# A nanobody against a Halobellus ArsR family regulator

A cysteine, the only one in the target sequence, sits at the end of a helix in this ArsR family transcriptional regulator from Halobellus. Around it lie a glutamate, a second helix and a hydrophobic strand. Our binder is a 116-residue nanobody that meets this surface with its three CDR loops and part of its framework.

Target sequence: MTRRTVLQQLAELTDAQRRETTTVDALVSALDADEQTLTEHIDALVACELAHVDADGGVRATITGEELLALDTDEVIIVDPAGRSGDADA

Starting nanobody: EVQLVESGGGLVQAGGSLRLFCAASGFTFSDYLMAWLRQAPGKRREWVALIASGGATAYADSVKDRFTISRDNAKNTVSLQMNSLKPEDTAIYFCARSPDTSGFLWGQGTQVTVSS

Predicted starting complex, target first:
């Protein structure tokens, strides 16, 4: 399970324009994922502004996240809030 | 009016380096995620690198460890340092601003040509 896979699932379950969200529990079930690992990926996507978490804990893709997925790429998303580049996403 | 003006493109031999610059105006630069996109002839536009308003970065796998995106909020500029260039990196490179409601906004681009 990668950050790209998490963003793809978010974009399928949510809608950035309508601000429709899903839950961490729904993502755990959809991805058959470890919750701790999933939360780390969500936090990284939020730091990169590709996902959003609202006050009630709802999670969605942002418009930026949806538009990134629409580009022709099979990329791993690597996030470093301190500006570190090249960090492997996994 | 939003303007994104790319510069620094040119012809370079494989293995070489090039640094692209983007000058931004007409919006509150520090509030937006900025990105570099590229488009090779006959191909769809693809993302290359992004830098969030808070400074977090992400890269396409094809450029990971070779390219470095940075921003200077005081100068309203975004840069892309490109090392270990390959012929496959040949494309028009576009500076882009994250969308408010629809699609990235991008400039006219700067040509990068990598010869073998």
């Amino acid at each position: 399970m990668t950050r790209r896979t998490v963003l793809q699932q978010l974009a399928e379950l949510t809608d950035a324009q309508r601000r429709e969200t899903t839950t961490v529990d729904a993502l755990v079930s959809a991805l058959d994922a470890d919750e701790q690992t999933l939360t780390e990926h969500i936090d990284a996507l939020v730091a990169c502004e590709l996902a959003h978490v609202d006050a009630d804990g709802g999670v969605r893709a942002t418009i930026t996240g949806e538009e990134l997925l629409a580009l022709d790429t099979d990329e791993v998303i690597i996030v470093d809030p301190a500006g570190r580049s090249g960090d492997a996403d996994a | 009016e939003v303007q994104l003006v790319e510069s620094g493109g040119g012809l370079v031999q494989a293995g070489g380096s090039l640094r692209l610059f983007c000058a931004a105006s007409g919006f509150t630069f520090s509030d937006y995620l900025m990105a570099w996109l590229r488009q090779a002839p006959g191909k769809r536009r693809e993302w290359v690198a992004l830098i969030a308003s808070g400074g977090a970065t992400a890269y396409a796998d094809s450029v990971k460890d070779r390219f470095t995106i940075s921003r200077d909020n005081a100068k309203n500029t975004v840069s892309l340092q490109m090392n270990s260039l390959k012929p496959e990196d040949t494309a028009i490179y576009f500076c882009a601003r994250s969308p408010d409601t629809s699609g990235f906004l991008w400039g006219q681009g700067t040509q990068v040509t990598v010869s073998s």

All structures and binding outcomes here come from computation, not measurement. Numbering is sequential along each chain and follows no antibody scheme. Every replacement is made in the nanobody, and each mutant is compared with the template, the best design so far.

## CDR2 and the target's strand

We begin with Ser53Tyr and Thr57Ile. Ser53 hydrogen-bonds to target Glu49 through both backbone and side chain, while Thr57 only grazes target Cys48, Val79 and Arg84. The mutant is predicted to be a worse binder than the template. Tyr53 keeps the backbone bond and rests on Glu49, and Ile57 gains a backbone bond to target Asp80. Losing the serine's side-chain bond may outweigh that gain.

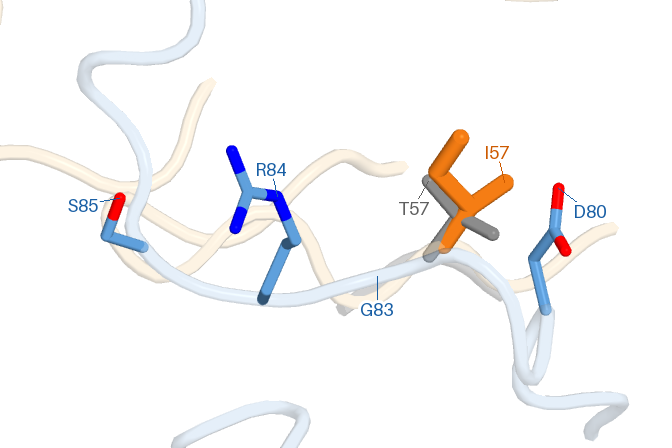
Thr57Ile near target Asp80 and Arg84, with the old side chain gray, the new one orange and target residues blue. Only one of the repeated predictions is pictured each time, with dashes for its possible hydrogen bonds; the discussion ignores those that don't recur across predictions.

Next come Ala56Ser and Thr57Leu. Ala56 lies against target Ala47 and Cys48, and Thr57 makes only glancing contact. Predicted affinity improves, so this mutant becomes the template. Ser56 keeps the alanine's contacts, while Leu57 leans on target Val79 and bonds to it backbone to backbone. Closer pairing with the strand probably helps, though the replacements are not tested separately.

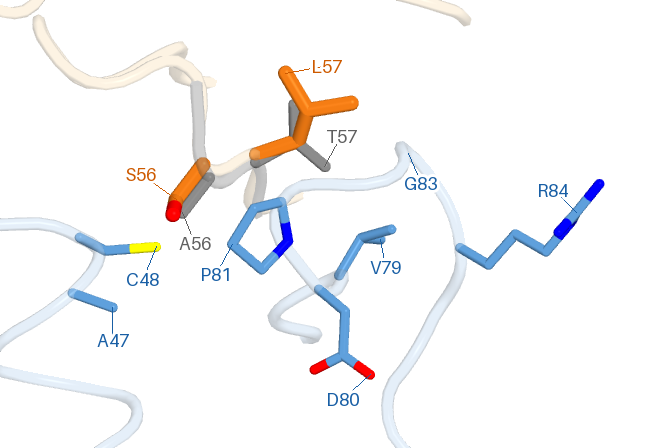
Ala56Ser and Thr57Leu beside target Ala47, Cys48 and Val79.

## The face over target Cys48 and Thr64

Leu33Phe and Leu50Phe alter two binder leucines: Leu33 of CDR1 touches target Thr64, and Leu50 of CDR2 touches target Cys48 and the target's own Leu50. The computed verdict is greatly reduced binding. The mutant cannot be placed reliably on the target, perhaps because two rigid rings overfill the space.

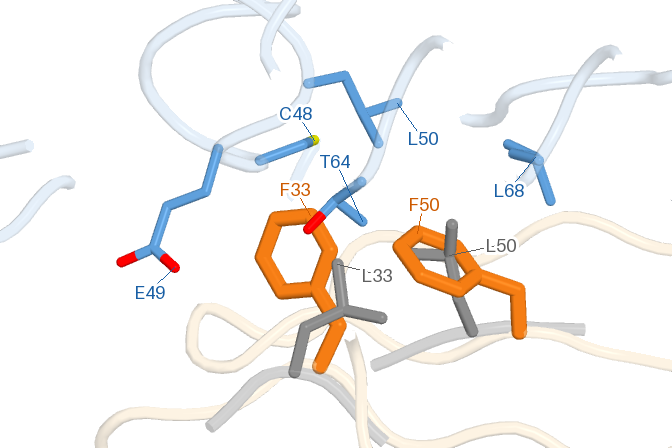
Leu33Phe and Leu50Phe with target Cys48, Leu50 and Thr64.

Leu33Ile and Leu50Phe change the same leucines, over target Thr64 and Cys48. If they go ahead, the template is expected to remain much the better binder. Ile33 adds contact with target Glu49 and Phe50 with target Leu68, but Ser56 leaves target Ala47. A complex can now be modelled, which suggests that the ring at 33 was an obstacle. The added contacts bring no net benefit.

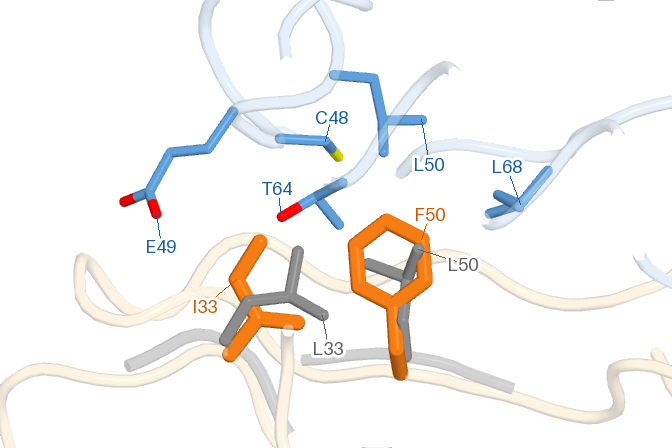
Leu33Ile and Leu50Phe with target Glu49, Thr64 and Leu68.

In CDR3 we have Ser98Gly and Ser102Asp. Ser98 rests on target Thr64, and Ser102 brushes target Ile63. This mutant is predicted to bind far worse than the template. Neither new residue holds a steady contact, and binder Thr101 loses its bond to target Gln17. CDR3 seems to loosen, and new backbone bonds along the target's strand do not compensate.

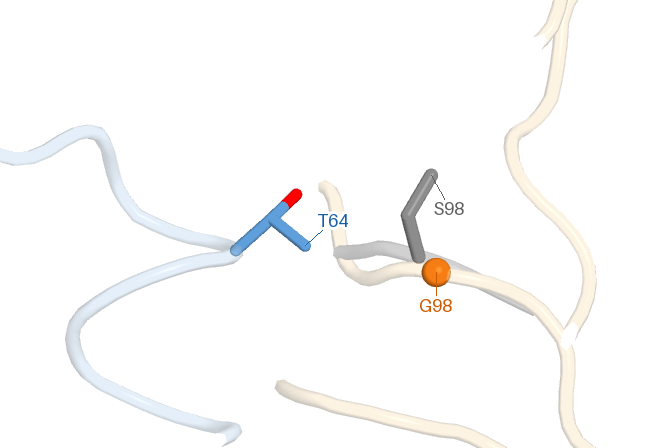
Ser98Gly beside target Thr64.

Ala52Ile and Ala58Leu enlarge two CDR2 alanines. Ala52 sits against target Cys48 and Glu49, and Ala58 against target Ile78. Modelled affinity declines sharply, and no dependable binding arrangement emerges. A methyl group may be all that fits at one or both positions.

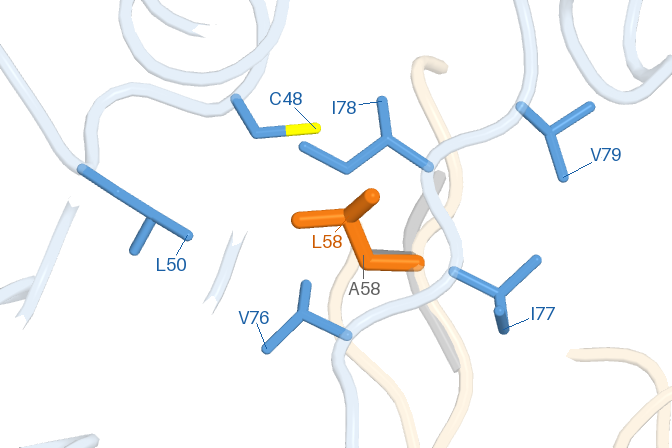
Ala58Leu, laid onto the template's pose, near target Val76 and Ile78.

Leu33Tyr and Ala58Glu replace the residues touching target Thr64 and Ile78, respectively. The prediction is much weaker binding, with the complex left uncertain. Tyrosine may crowd position 33 as phenylalanine seemed to, and glutamate would bring both bulk and charge to a hydrophobic strand.

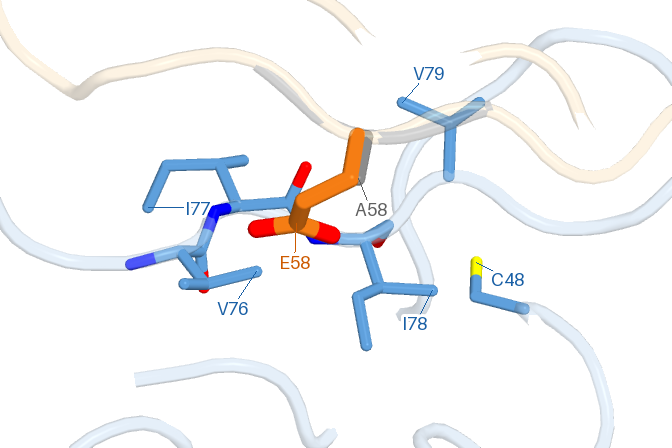
Ala58Glu, laid onto the template's pose, near target Ile77 and Ile78.

## The tips of the loops

Now consider Pro99Leu and Thr101Ser. Pro99 lies on target Ile63 and Thr64, and the backbone of Thr101 bonds to target Gln17. The template is predicted to outperform this mutant by a wide margin. Both new residues only skim the target, and binder Leu50 and Phe104 lose contact with target Leu50 and Leu71. The cost may come from a shifted interface, with nothing in CDR3 replacing the lost contacts.

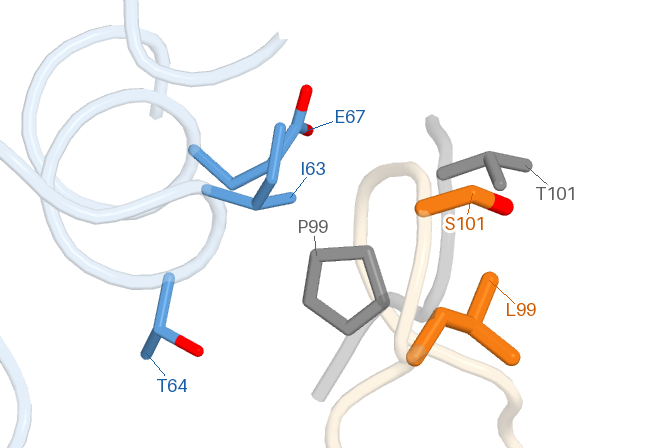
Pro99Leu and Thr101Ser near target Ile63, Thr64 and Glu67.

Leu33Ile returns alongside Gly54Asn. Leu33 touches target Thr64, while Gly54 hardly reaches target Glu49. The mutant is modelled as a far worse binder. Ile33 again adds contact with Glu49, and Asn54 bonds to the backbone of target Ala47. However, Ser53 loses its backbone bond to Glu49 and Ser56 leaves Ala47. Glycine may permit a turn that other residues disturb.

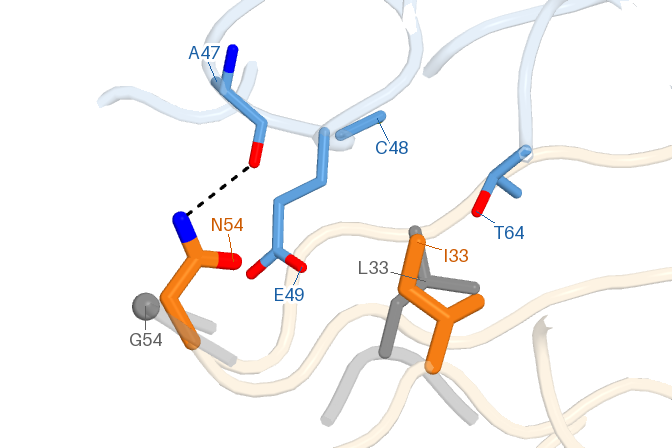
Leu33Ile and Gly54Asn with target Ala47, Glu49 and Thr64.

Gly54Asp and Ser102Asp change residues that lightly touch target Glu49 and Ile63, respectively. Predicted affinity falls steeply, and the model settles on no trustworthy complex. The new carboxylates may be repelled by this acid-rich surface, and the turn at 54 may again suffer.

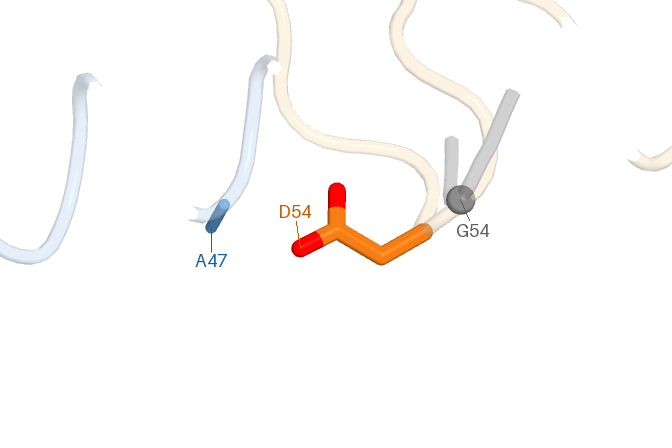
Gly54Asp near target Ala47.

Ser53Arg and Pro99Arg replace the serine bonded to target Glu49 and the proline on target Ile63 and Thr64. The computed verdict is improved binding, and this mutant becomes the template. Arg53 keeps the backbone bond and forms a salt bridge with Glu49. Arg99 only grazes Thr64, and Thr101 loses its bond to target Gln17. However, binder Asp100 now forms salt bridges with target Arg19 and Arg60, and Ser98 hydrogen-bonds to Thr64. These pairings plausibly explain the gain, so Arg99 may act indirectly, but neither arginine is tested alone.

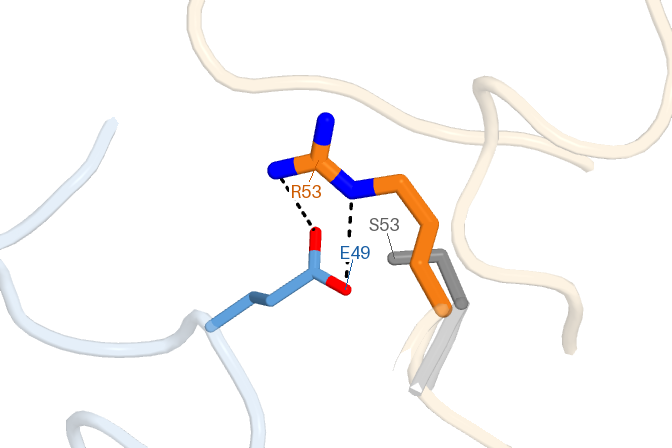
Ser53Arg beside target Glu49.

## The CDR2 and CDR3 contacts together

Take Ala58Tyr and Asp100Thr. Ala58 touches target Ile78, while Asp100 pairs with target Arg19 and Arg60, rests on Thr62 and bonds to the Ile63 backbone. With these replacements, the template is expected to stay far ahead. The mutant's position on the target is unresolved. Threonine cannot form salt bridges, and tyrosine is probably too large for position 58.

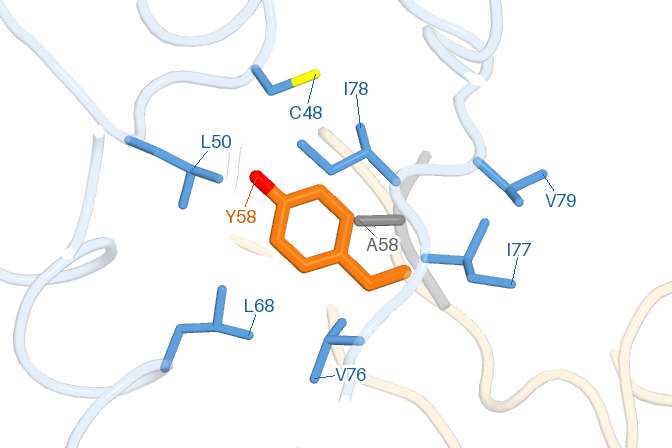
Ala58Tyr near target Leu68, Val76 and Ile78.

Ala52Val and Ser98Tyr alter the alanine against target Cys48 and Glu49 and the serine bonded to target Thr64. The mutant is predicted to be a much poorer binder, and no convincing complex is found. Both replacements add bulk where small residues approach the target closely, so crowding is a likely cause.

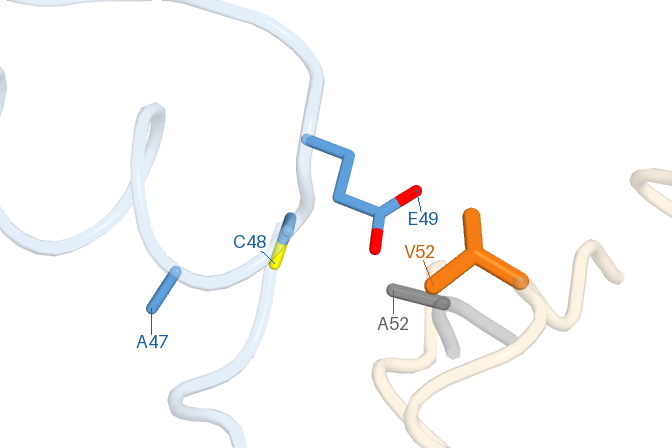
Ala52Val with target Ala47, Cys48 and Glu49.

Ser56Thr and Ser102Gly follow. Ser56 touches target Ala47, and Ser102 skims target Ile63 and Glu67. Computed affinity drops far below the template's. Thr56 adds contact with target Cys48, but binder Leu50 loses it, and Gly102 stays peripheral. The Ser98 bond to target Thr64 and the Asp100 bridge to target Arg19 also disappear, suggesting that these small changes unsettle CDR3.

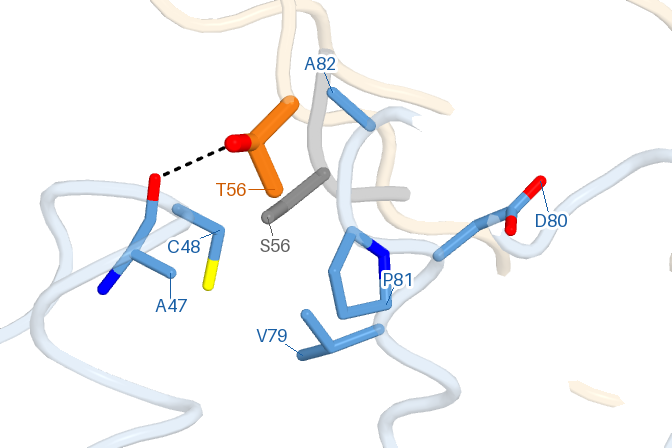
Ser56Thr near target Ala47, Cys48 and Pro81.

In Leu50Val and Tyr59Trp, the old leucine covers target Cys48 and Leu50, and the tyrosine pairs backbone to backbone with target Ile77. The predicted verdict is greatly reduced binding. Val50 merely brushes target Leu68, Trp59 pairs with target Ile78 instead and touches Asp80, and binder Asp100 loses its bridge to target Arg19. Valine probably leaves a gap, and the strand pairing appears to slip.

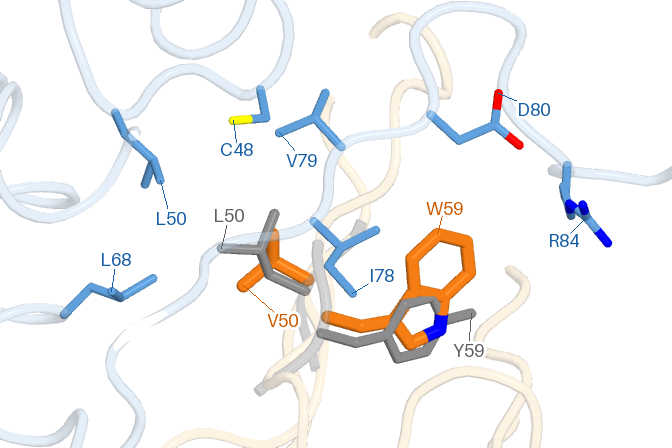
Leu50Val and Tyr59Trp with target Cys48, Leu50, Ile78 and Asp80.

Leu33Lys and Arg53Tyr both concern target Glu49: Leu33 touches it and target Thr64, while Arg53 forms a salt bridge with it. The template is expected to remain much the stronger binder. Lys33 takes over the bridge, but Tyr53 scarcely reaches Glu49, binder Ala52 parts from it, and the Asp100 bridge to target Arg19 goes. Pairing the charge from another position does not seem to replace CDR2's hold.

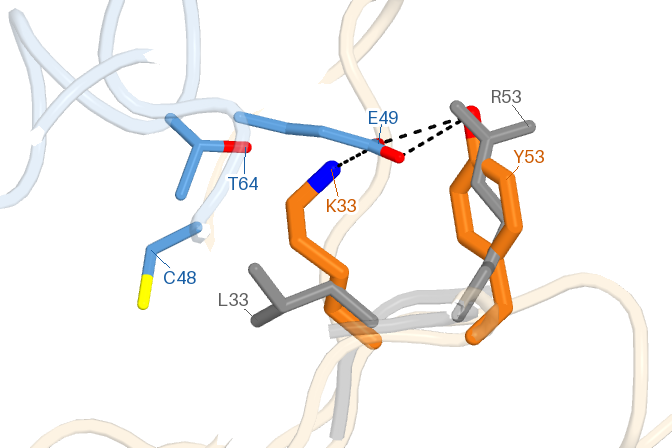
Leu33Lys and Arg53Tyr with target Cys48, Glu49 and Thr64.

Ser56Lys and Gly103Glu change the serine on target Ala47 and a glycine that grazes target Ile63 and Glu67. The mutant is predicted to bind far less well. Lys56 extends to target Cys48, Asp80 and Pro81, and the framework gains hydrogen bonds, but Glu103 lands against Glu67. Repulsion between these carboxylates may outweigh the additions.

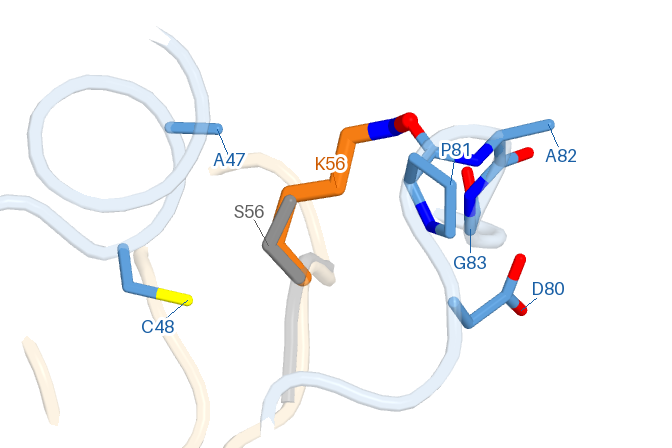
Ser56Lys with target Ala47, Cys48, Asp80 and Pro81.

Arg53Ser and Asp100Arg replace the residues bridging to target Glu49 and to target Arg19 and Arg60. Modelled affinity declines steeply. Ser53 still hydrogen-bonds to Glu49, but Arg100 only brushes target Ile63, and binder Arg45, Leu50 and Ser98 also lose interactions. Since earlier templates carry serine at 53, the charge reversal beside two target arginines is the likelier main cause.

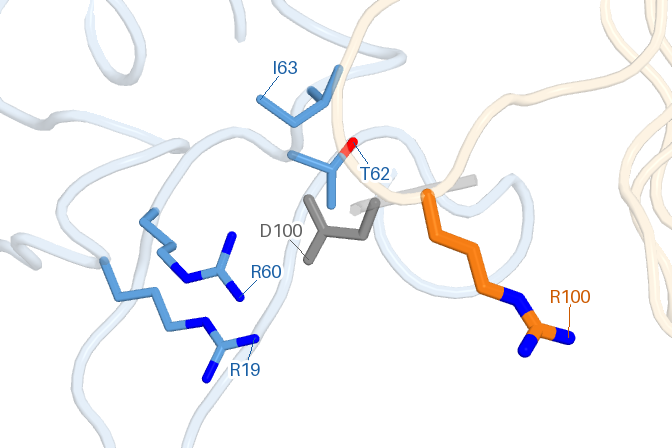
Asp100Arg with target Arg19, Arg60, Thr62 and Ile63.

## The interface as a whole

The best design carries Ser53Arg, Ala56Ser, Thr57Leu and Pro99Arg. It is predicted to bind far better than the starting nanobody, and its interface is modelled with confidence.

Final nanobody: EVQLVESGGGLVQAGGSLRLFCAASGFTFSDYLMAWLRQAPGKRREWVALIARGGSLAYADSVKDRFTISRDNAKNTVSLQMNSLKPEDTAIYFCARSRDTSGFLWGQGTQVTVSS

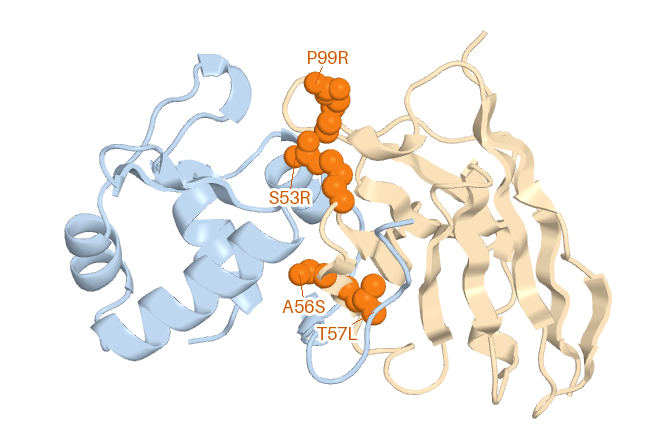
The final complex, with the target pale blue, the binder pale orange and side chains that differ from the start as orange spheres.

The predictions favor a close-fitting center flanked by complementary charges. Binder Leu33 and Leu50 cover target Thr64, Cys48 and Leu50, with small residues nearby: Ala52, Gly54, Ser56 and Ala58. Arg53 pairs with target Glu49, Asp100 pairs with target Arg19 and Arg60, and Ser98 bonds to target Thr64. Aromatic Trp47 and Phe104 cover target Leu68, while the backbones of Arg45 and Tyr59 bond to target Asp72 and Ile77. Leu57 and Arg99 belong to favored pairs of replacements, though neither is a main contact in the final model.

Because replacements always come in pairs, individual preferences remain inferences. The predictions argue against rings at 33 and 50, shortening at 50, bulk at 52 and 58, new acids at 54, 102 and 103, and removing the acid at 100. They favor preserving the snug fit and matching the target's charges over simply adding contacts.